Target, a PadR family transcriptional regulator from Bacillales: MNNKVALTESIYYILLSLEEPLHGYGIIQKINRLSNDRIDMAAGTLYGALNTLIKKEWIELVSENGPKGKKEYQITDIGIEVLQQEILRLKELVTNGDLYLRGELY

Starting design, an 80-residue minibinder: DDELEDLIEEIYDLFDEAMEEGDEEKIEEIIDVIEEIIEQYGDAEIEEKLRKLRSAETFEAQLEAIDEIIRILQKIAKEQ

Structure prediction before any mutation:
């Protein structure tokens, strides 16, 4: 509800990538695909962000024994709520931007 | 290339373990994987970056050098 600070694009795309469980490289591959290779996230940045998101309970570690025994992450219900609030914020920005460009922002 | 993608994936897994444990022995395991890639794909830019990695004086510098190598590897993998 109280999303006072916008998400970075990195955090936004990490949350989007984790509807299903993924391990670290799988997250990178999905972000590359979703952003058409625009987002270039270093491995250190990824794992630092994942640790932060776990502490915030926006994602959770769902298996240390996933495919090939790898740690897998997934978005939580809290994370989904955060993502939904960010989407609402972005829709407001897009709507007002479009109005400005058409000369209709009052 | 599936084989290169599998090796990059292994580097990511080892990178995670290195960061989590602060374990410099994981850096050596990452180097072993990079050397395997060089033997299969023979890339001079990666060899130069590997020498930079080996000369790094701090754990943080080692991780930064590995990120540089990963970037090159991903570019090569996409061009296949």
């Amino acid at each position: 509800m109280n999303n006072k600070v916008a998400l970075t694009e990195s955090i936004y795309y990490i949350l989007l990538s984790l509807e299903e469980p993924l391990h670290g490289y799988g997250i990178i591959q999905k972000i590359n695909r979703l952003s058409n290779d625009r987002i270039d996230m270093a491995a250190g940045t990824l794992y630092g962000a994942l640790n932060t998101l776990i502490k915030k309970e926006w994602i959770e570690l769902v298996s240390e024994n996933g495919p090939k025994g790898k740690k897998e992450y997934q978005i939580t219900d809290i994370g989904i709520e955060v993502l939904q609030q960010e989407i609402l914020r972005l829709k407001e920005l897009v709507t007002n931007g479009d109005l400005y460009l058409r000369g209709e922002l009052y | 290339d599936d084989e290169l993608e599998d090796l990059i994936e292994e580097i990511y897994d080892l990178f995670d373990e290195a960061m989590e444990e602060g374990d410099e022995e994981k850096i050596e395991e990452i180097i072993d994987v990079i050397e395997e890639i060089i033997e299969q794909y023979g890339d001079a830019e990666i060899e130069e970056k590997l020498r930079k990695l080996r000369s790094a004086e701090t754990f943080e510098a080692q991780l930064e050098a590995i990120d540089e190598i990963i970037r090159i590897l991903q570019k090569i993998a996409k061009e296949q």

The site on the target centred on the helical residues G24, Y25, I28, A43, G44, L46, Y47 and L50, with polar residues such as H23, N32, D37, D40, K70 and K71 around them. The binder met it with helices 1 and 4. Every structure and binding effect described here was computed, and none was measured. Mutations always refer to the binder, and each candidate was made from, and compared with, the best design up to that point, called the working design.

The first candidate combined E5N, Y12M and E20D on helix 1, and was predicted to bind more weakly than the start. N5 kept a hydrogen bond to target Y25 but lost the one to Q29. M12 traded the tyrosine's contact with target A43 for one with G24, and D20 retained the salt bridge to target K71. The loss could not be assigned to any one mutation, and the start remained the working design.

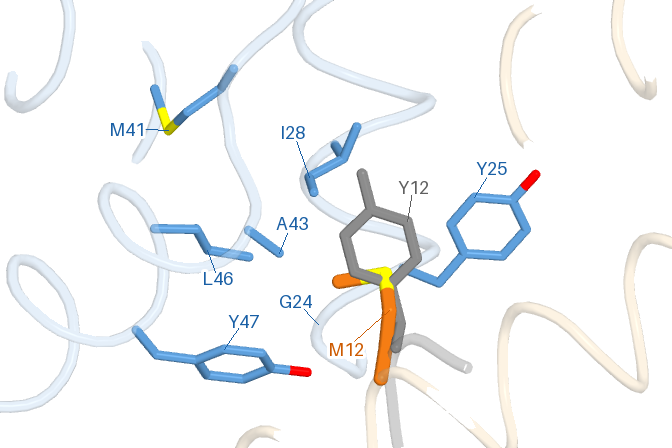
Y12M near target Y25, I28 and Y47, with the old side chain in gray, the new one in orange and target residues in blue. Each close-up shows one of several predicted models, with close polar atoms joined by dashes; the text follows the consensus of the predictions, so the two can differ.

With D6E, on helix 1, the binder's computed affinity held about steady. Neither acid made a lasting contact with the target, so the extra methylene had little to act on. It was not kept.

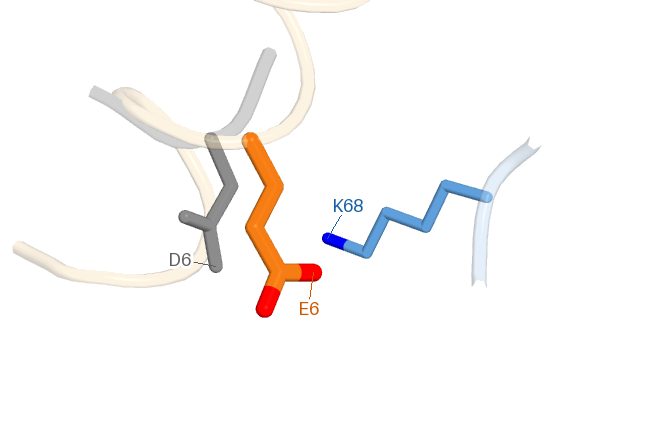
D6E, with target K68.

On the prediction, Y12M, D13E and D16F together made binding stronger. D16 had lain against target Y47 and paired with K71, whereas F16 reached G24, L46, Y47 and L50. An aromatic ring plausibly suited this nonpolar patch better than a carboxylate, which is costly to bury. M12 touched target G24, Y25, I28 and A43, and E13 stayed against K70 without the former salt bridge. Binder E20 also gained contact with target Y47, and binder I70 with A43. F16 was a likely contributor but was not tested alone. All three mutations entered the working design.

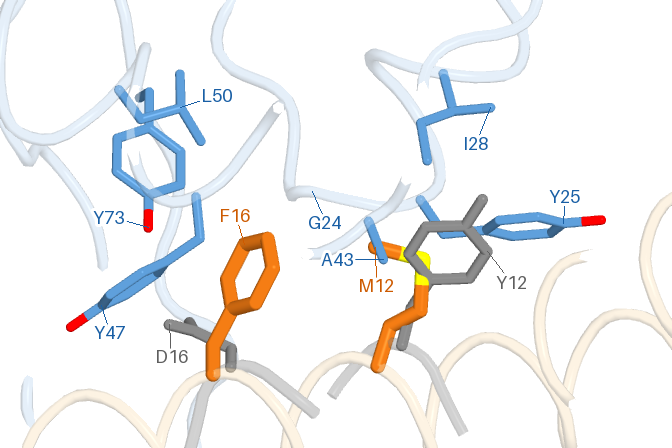
Y12M and D16F among target G24, Y25, I28, A43, Y47 and L50.

E9R, F16L, Q74E and K78H appeared to impair binding severely, and the model could not place the binder reliably. E9 had hydrogen-bonded to target H23 and paired with K70, so arginine there reversed a complementary charge, while leucine removed the ring at position 16. On helix 4, Q74 and K78 had only grazed the target. The helix 1 changes were thus the likelier causes, though no new contacts could be read. The set was discarded.

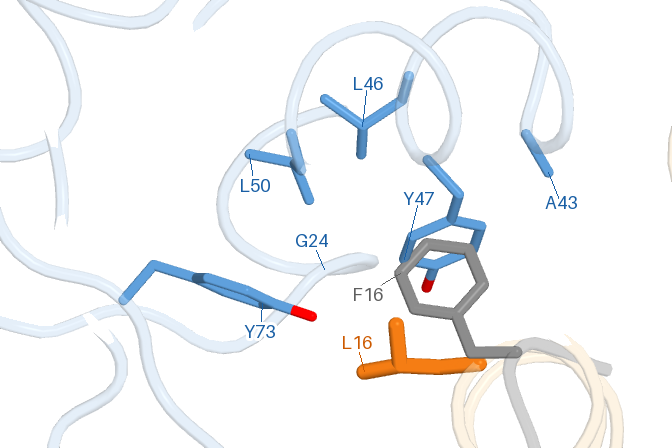
F16L beside target G24, A43, L46, Y47 and L50.

The I70V form, altered on helix 4, performed worse than the working design in the prediction. Isoleucine had rested on target A43, and valine, one carbon shorter, made no stable contact. Binder D67 picked up contact with A43, while binder R71 lost its salt bridge to target D40. The smaller residue may have shifted how helix 4 sat. Isoleucine was retained.

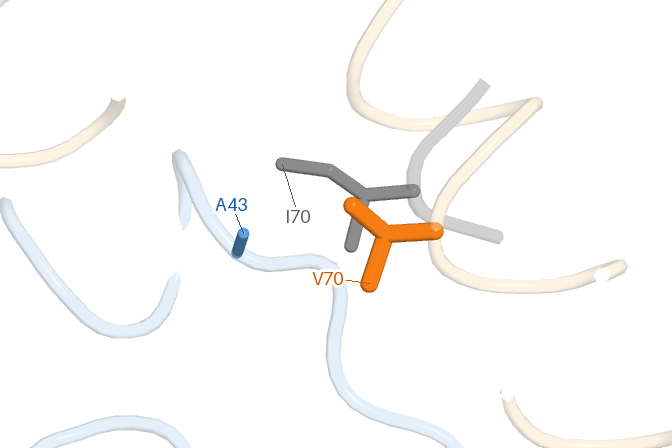
I70V next to target A43.

M12V improved predicted binding. Methionine had spread over target G24, Y25, I28 and A43, while valine touched only Y25. Around it, binder F16 gained target A43 and binder Q74 settled on Y25, so a compact residue may have let its neighbours fit more closely. The binder's I70 contact with A43 and R71 bridge to D40 were lost here too, which suggested that neither was essential. V12 joined the working design.

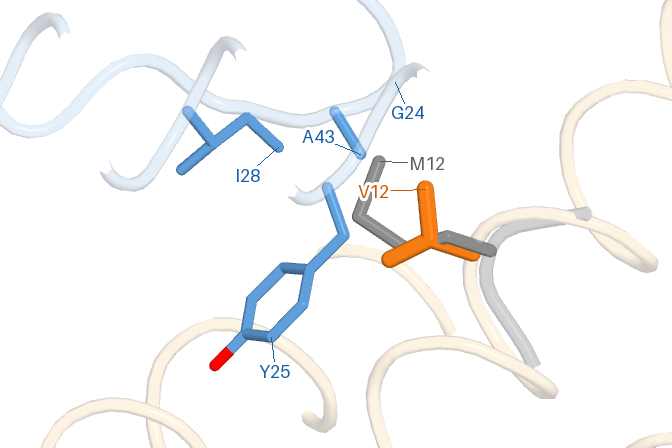
M12V facing target G24, Y25, I28 and A43.

When D67L was introduced on helix 4, computed affinity fell sharply and no dependable bound arrangement emerged. The aspartate had hydrogen-bonded to the backbone of target A43 and G44. Leucine has no polar side-chain atoms to do this and probably left those backbone groups without a partner. As a lone mutation, it gave direct evidence that this position mattered, and D67 stayed.

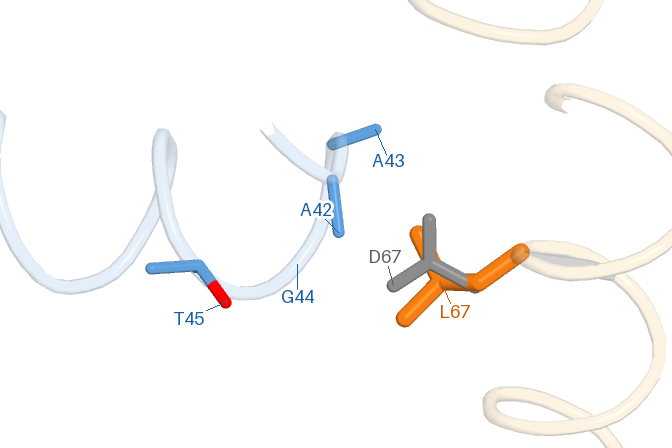
D67L, overlaid on the working design's pose, near target A42, A43, G44 and T45.

The prediction for E9D, V12M, E13K and K78P was much weaker binding, with the binder's position left uncertain. E9D shortened the acid that reached target H23 and K70, and E13K put a positive charge where the binder touched K70. V12M undid a favorable mutation. K78P removed a hydrogen bond to target N32 and a salt bridge to D37, and put proline into helix 4. Any of these could have contributed, and none was kept.

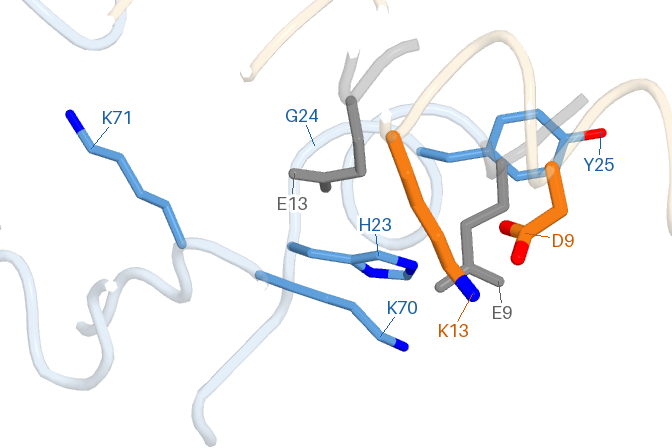
E9D and E13K near target H23, Y25, K70 and K71.

I8R, E13D, F16L and Q74H appeared to impair binding heavily in the model, despite new polar contacts. R8 hydrogen-bonded to target Y25 and paired with D40, D13 paired with K70, and H74 bonded to N32. L16, however, no longer reached target L46 or L50, and binder E9 lost its packing against H23 and K70. Exposed polar contacts may have been poor compensation for lost nonpolar burial. The working design was unchanged.

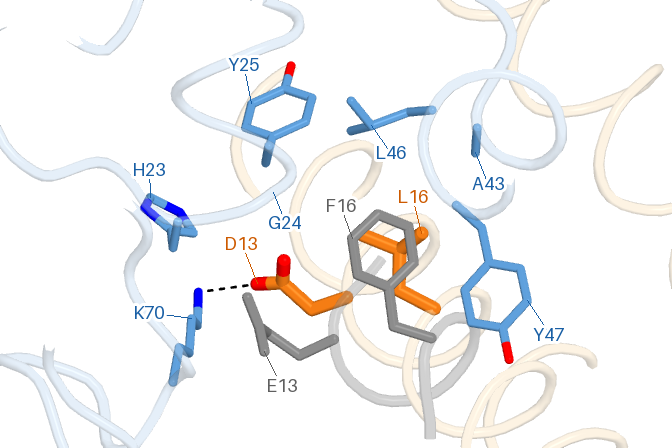
F16L and E13D with target H23, G24, A43, L46, Y47 and K70.

The form carrying E9R, M19N, E20M and K78T was predicted to do worse than the working design. R9 found a salt bridge with target E72, but lost the hydrogen bond to H23 and sat close to the like charge of K70. N19 kept contact with target Y47 but not G44. M20 could not pair with target K71, and T78 let go of N32 and D37. Weaker charge matching around the rim was a reasonable explanation, and the candidate was dropped.

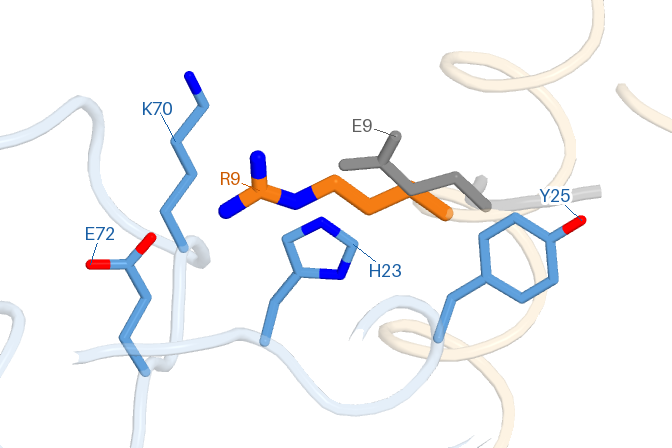
E9R among target H23, Y25, K70 and E72.

F16Y, E20Q and R71S weakened predicted binding. Y16 hydrogen-bonded to the backbone of target A43 but left G24, L46 and L50, as though its hydroxyl had drawn the ring away from the nonpolar patch. Q20 replaced the salt bridge to target K71 with a hydrogen bond. Binder R71 had only brushed target A42, so serine gave up little direct contact. These mutations were set aside.

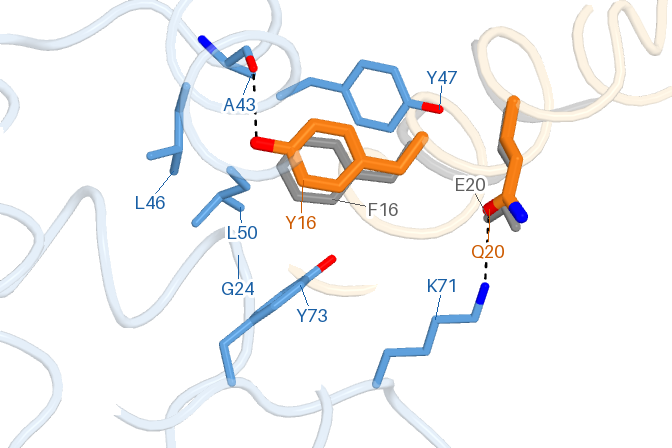
F16Y and E20Q beside target A43, L46, Y47, L50 and K71.

With I8Y, E9T, E20Q and Q74F, modelled affinity dropped steeply. Y8 lay on target Y25 as isoleucine had, and F74 extended from Y25 to I28 and N32. T9 still touched target K70 but lost the salt bridge and its hold on H23 and Y25. Q20 made no bond to target K71, and binder E5 lost its hydrogen bond to Y25. The added aromatic surface apparently did not make up for these losses, and nothing was carried forward.

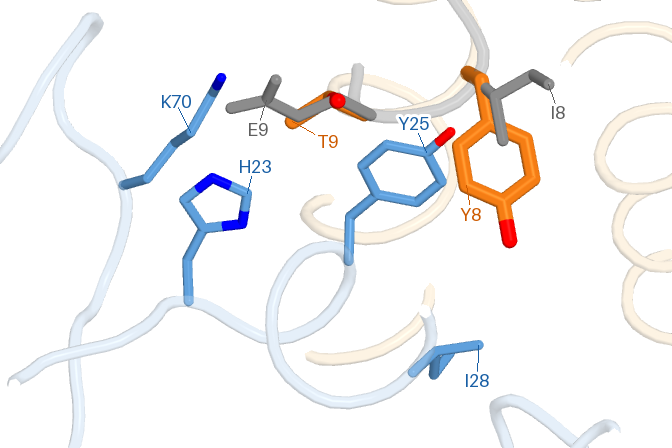
E9T and I8Y near target H23, Y25, I28 and K70.

D6E, tried again on the current working design, made essentially no difference to predicted binding. Position 6 still had no lasting contact with the target. Elsewhere, binder V12 gained target G24 and binder Q74 left Y25, with no evident net effect. D6 was retained.

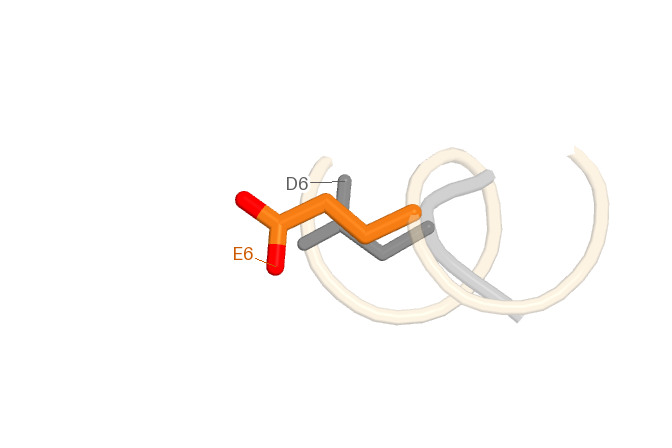
D6E, with no target residue close enough to be shown.

V12L, F16Y and K78Y appeared to damage binding badly, and the calculation gave no trustworthy placement. The candidate enlarged position 12 beside target Y25, added a hydroxyl to the ring at 16, and removed the lysine that paired with target D37. Crowding between positions 12 and 16, one helical turn apart, was possible but could not be confirmed. It was not adopted.

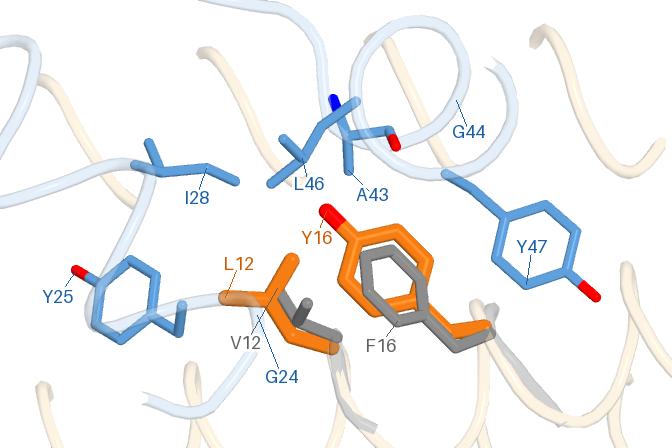
F16Y and V12L, overlaid on the working design's pose, near target G24, Y25, I28, A43, L46 and Y47.

The E5D, F15R and F16A form fared far worse than the working design in the prediction, with no credible docked arrangement. F15 had covered target A43 and G44, and F16 the adjoining patch out to L50. Replacing them with a charged residue and a methyl group presumably removed much of the nonpolar core. E5D also shortened the side chain that had bonded to target Y25 and Q29. The working design stood.

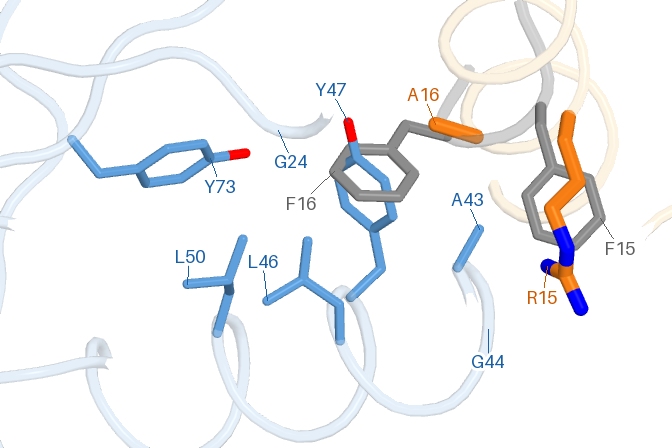
F16A and F15R facing target A43, G44, L46, Y47 and L50.

E5N, E20D, I70L and Q74M improved predicted binding. D20 kept the salt bridge to target K71 and its own backbone's hydrogen bond to Y47, and added a side-chain bond to Y47. M74 packed against target Y25 and I28, a flexible nonpolar chain on a nonpolar surface. N5 bonded to and lay against target Y25 but gave up Q29, while L70, like isoleucine, only skimmed A43. E5N and E20D had also been in the weaker first candidate, so their value may have depended on context, or the gain may have come from helix 4. All four entered the working design.

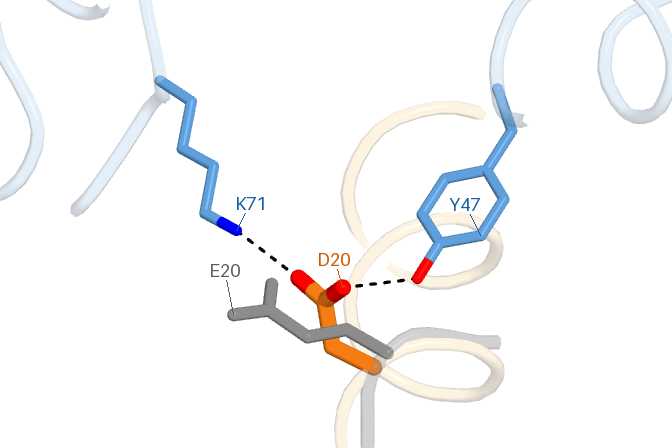
E20D with target Y47 and K71.

Once E17D, L70F and K78R were introduced, computed affinity fell. Position 17 stayed at the fringe of the interface. F70 reached target Y25 and I28, but binder F16 lost A43, so the added bulk may have disturbed the existing fit. R78 paired only with target D40, where lysine had by then engaged both D37 and D40. The candidate was not kept.

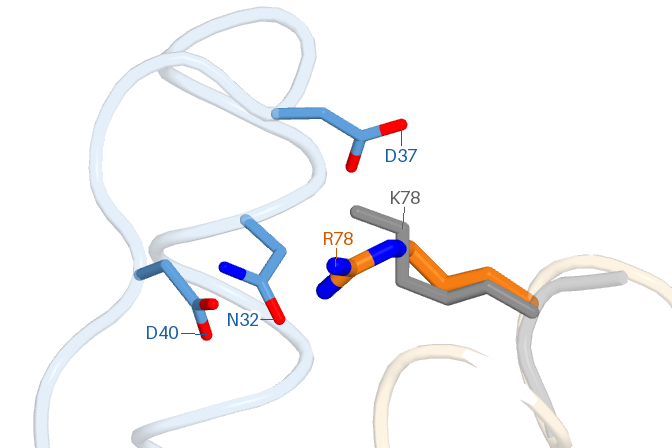
K78R near target N32, D37 and D40.

On the prediction, E9Q, M19G and A77P made binding much weaker. Q9 preserved the hydrogen bond to target H23 and the surrounding packing, but not the salt bridge to K70. G19 exchanged side-chain packing on target Y47 for a backbone hydrogen bond, and P77 lost a marginal contact with Y25. Glycine and proline both tend to destabilize helices, so some of the cost may have lain in the binder's own fold. All three were dropped.

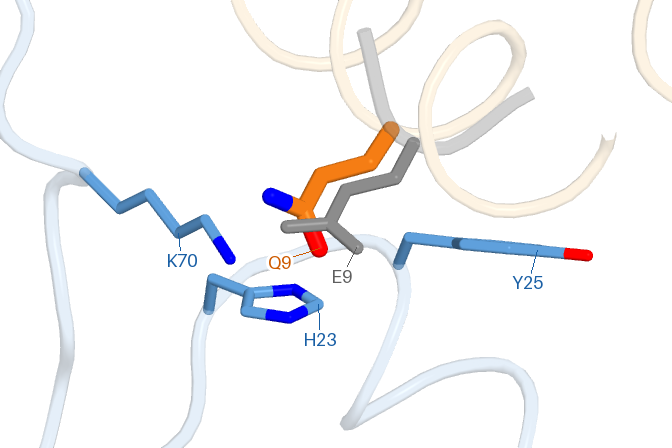
E9Q beside target H23, Y25 and K70.

E13D, F15L, M19L and A77Q appeared to impair binding in the model. D13 gained a salt bridge to target K70, L19 kept contact with Y47, and Q77 remained peripheral. The clearest loss was at position 15, where leucine scarcely reached target A43 and G44. A broad ring probably covered these small residues better, though the mutation was not tested alone. The working design was retained.

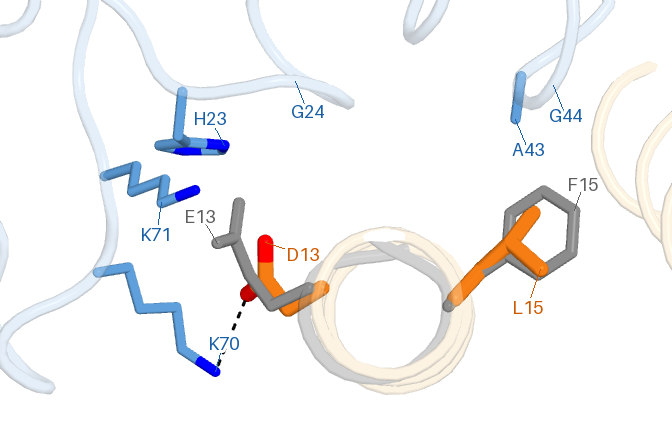
E13D and F15L with target H23, A43, G44, K70 and K71.

The best design overall was the one formed by adding E5N, E20D, I70L and Q74M. It differed from the start by E5N, Y12V, D13E, D16F, E20D, I70L and Q74M, and was predicted to bind far more strongly, with a confidently modelled interface.

Final design: DDELNDLIEEIVELFFEAMDEGDEEKIEEIIDVIEEIIEQYGDAEIEEKLRKLRSAETFEAQLEAIDEILRILMKIAKEQ

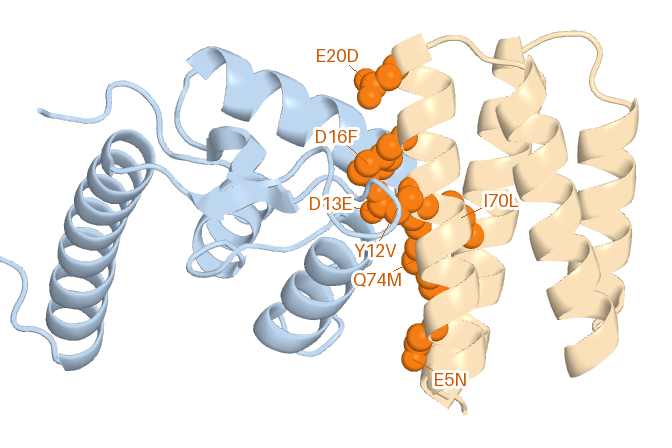
The final complex, with the target in pale blue, the binder in pale orange and side chains that differ from the start as orange spheres.

For this target, the predictions favored a nonpolar core built on binder F16, against target G24, A43, L46, Y47 and L50, and binder F15, over A43 and G44. Binder M19 lay on target Y47, while I8 and M74 covered Y25. Position 12 did better with compact valine than with methionine. Position 70 was best served by isoleucine or leucine, as valine and a candidate with phenylalanine both did worse.

Around that core, the predictions favored binder D67 bonding to the backbone of target A43 and G44, and charges that complemented the rim: E9 for target H23 and K70, an acid at 20 for target K71, and K78 for target D37 and D40. Binder N5 supplied a hydrogen bond to target Y25, and position 6 accepted either acid.

The predictions disfavored leucine at 67, replacing either phenylalanine, shortening, neutralizing or reversing the acid at 9, and putting glycine or proline into the helices. Of these, only D67L was tested alone, so the rest were inferences from combined mutations. Extra contacts did not by themselves signal better predicted binding, particularly when they came with a looser fit at positions 15 and 16.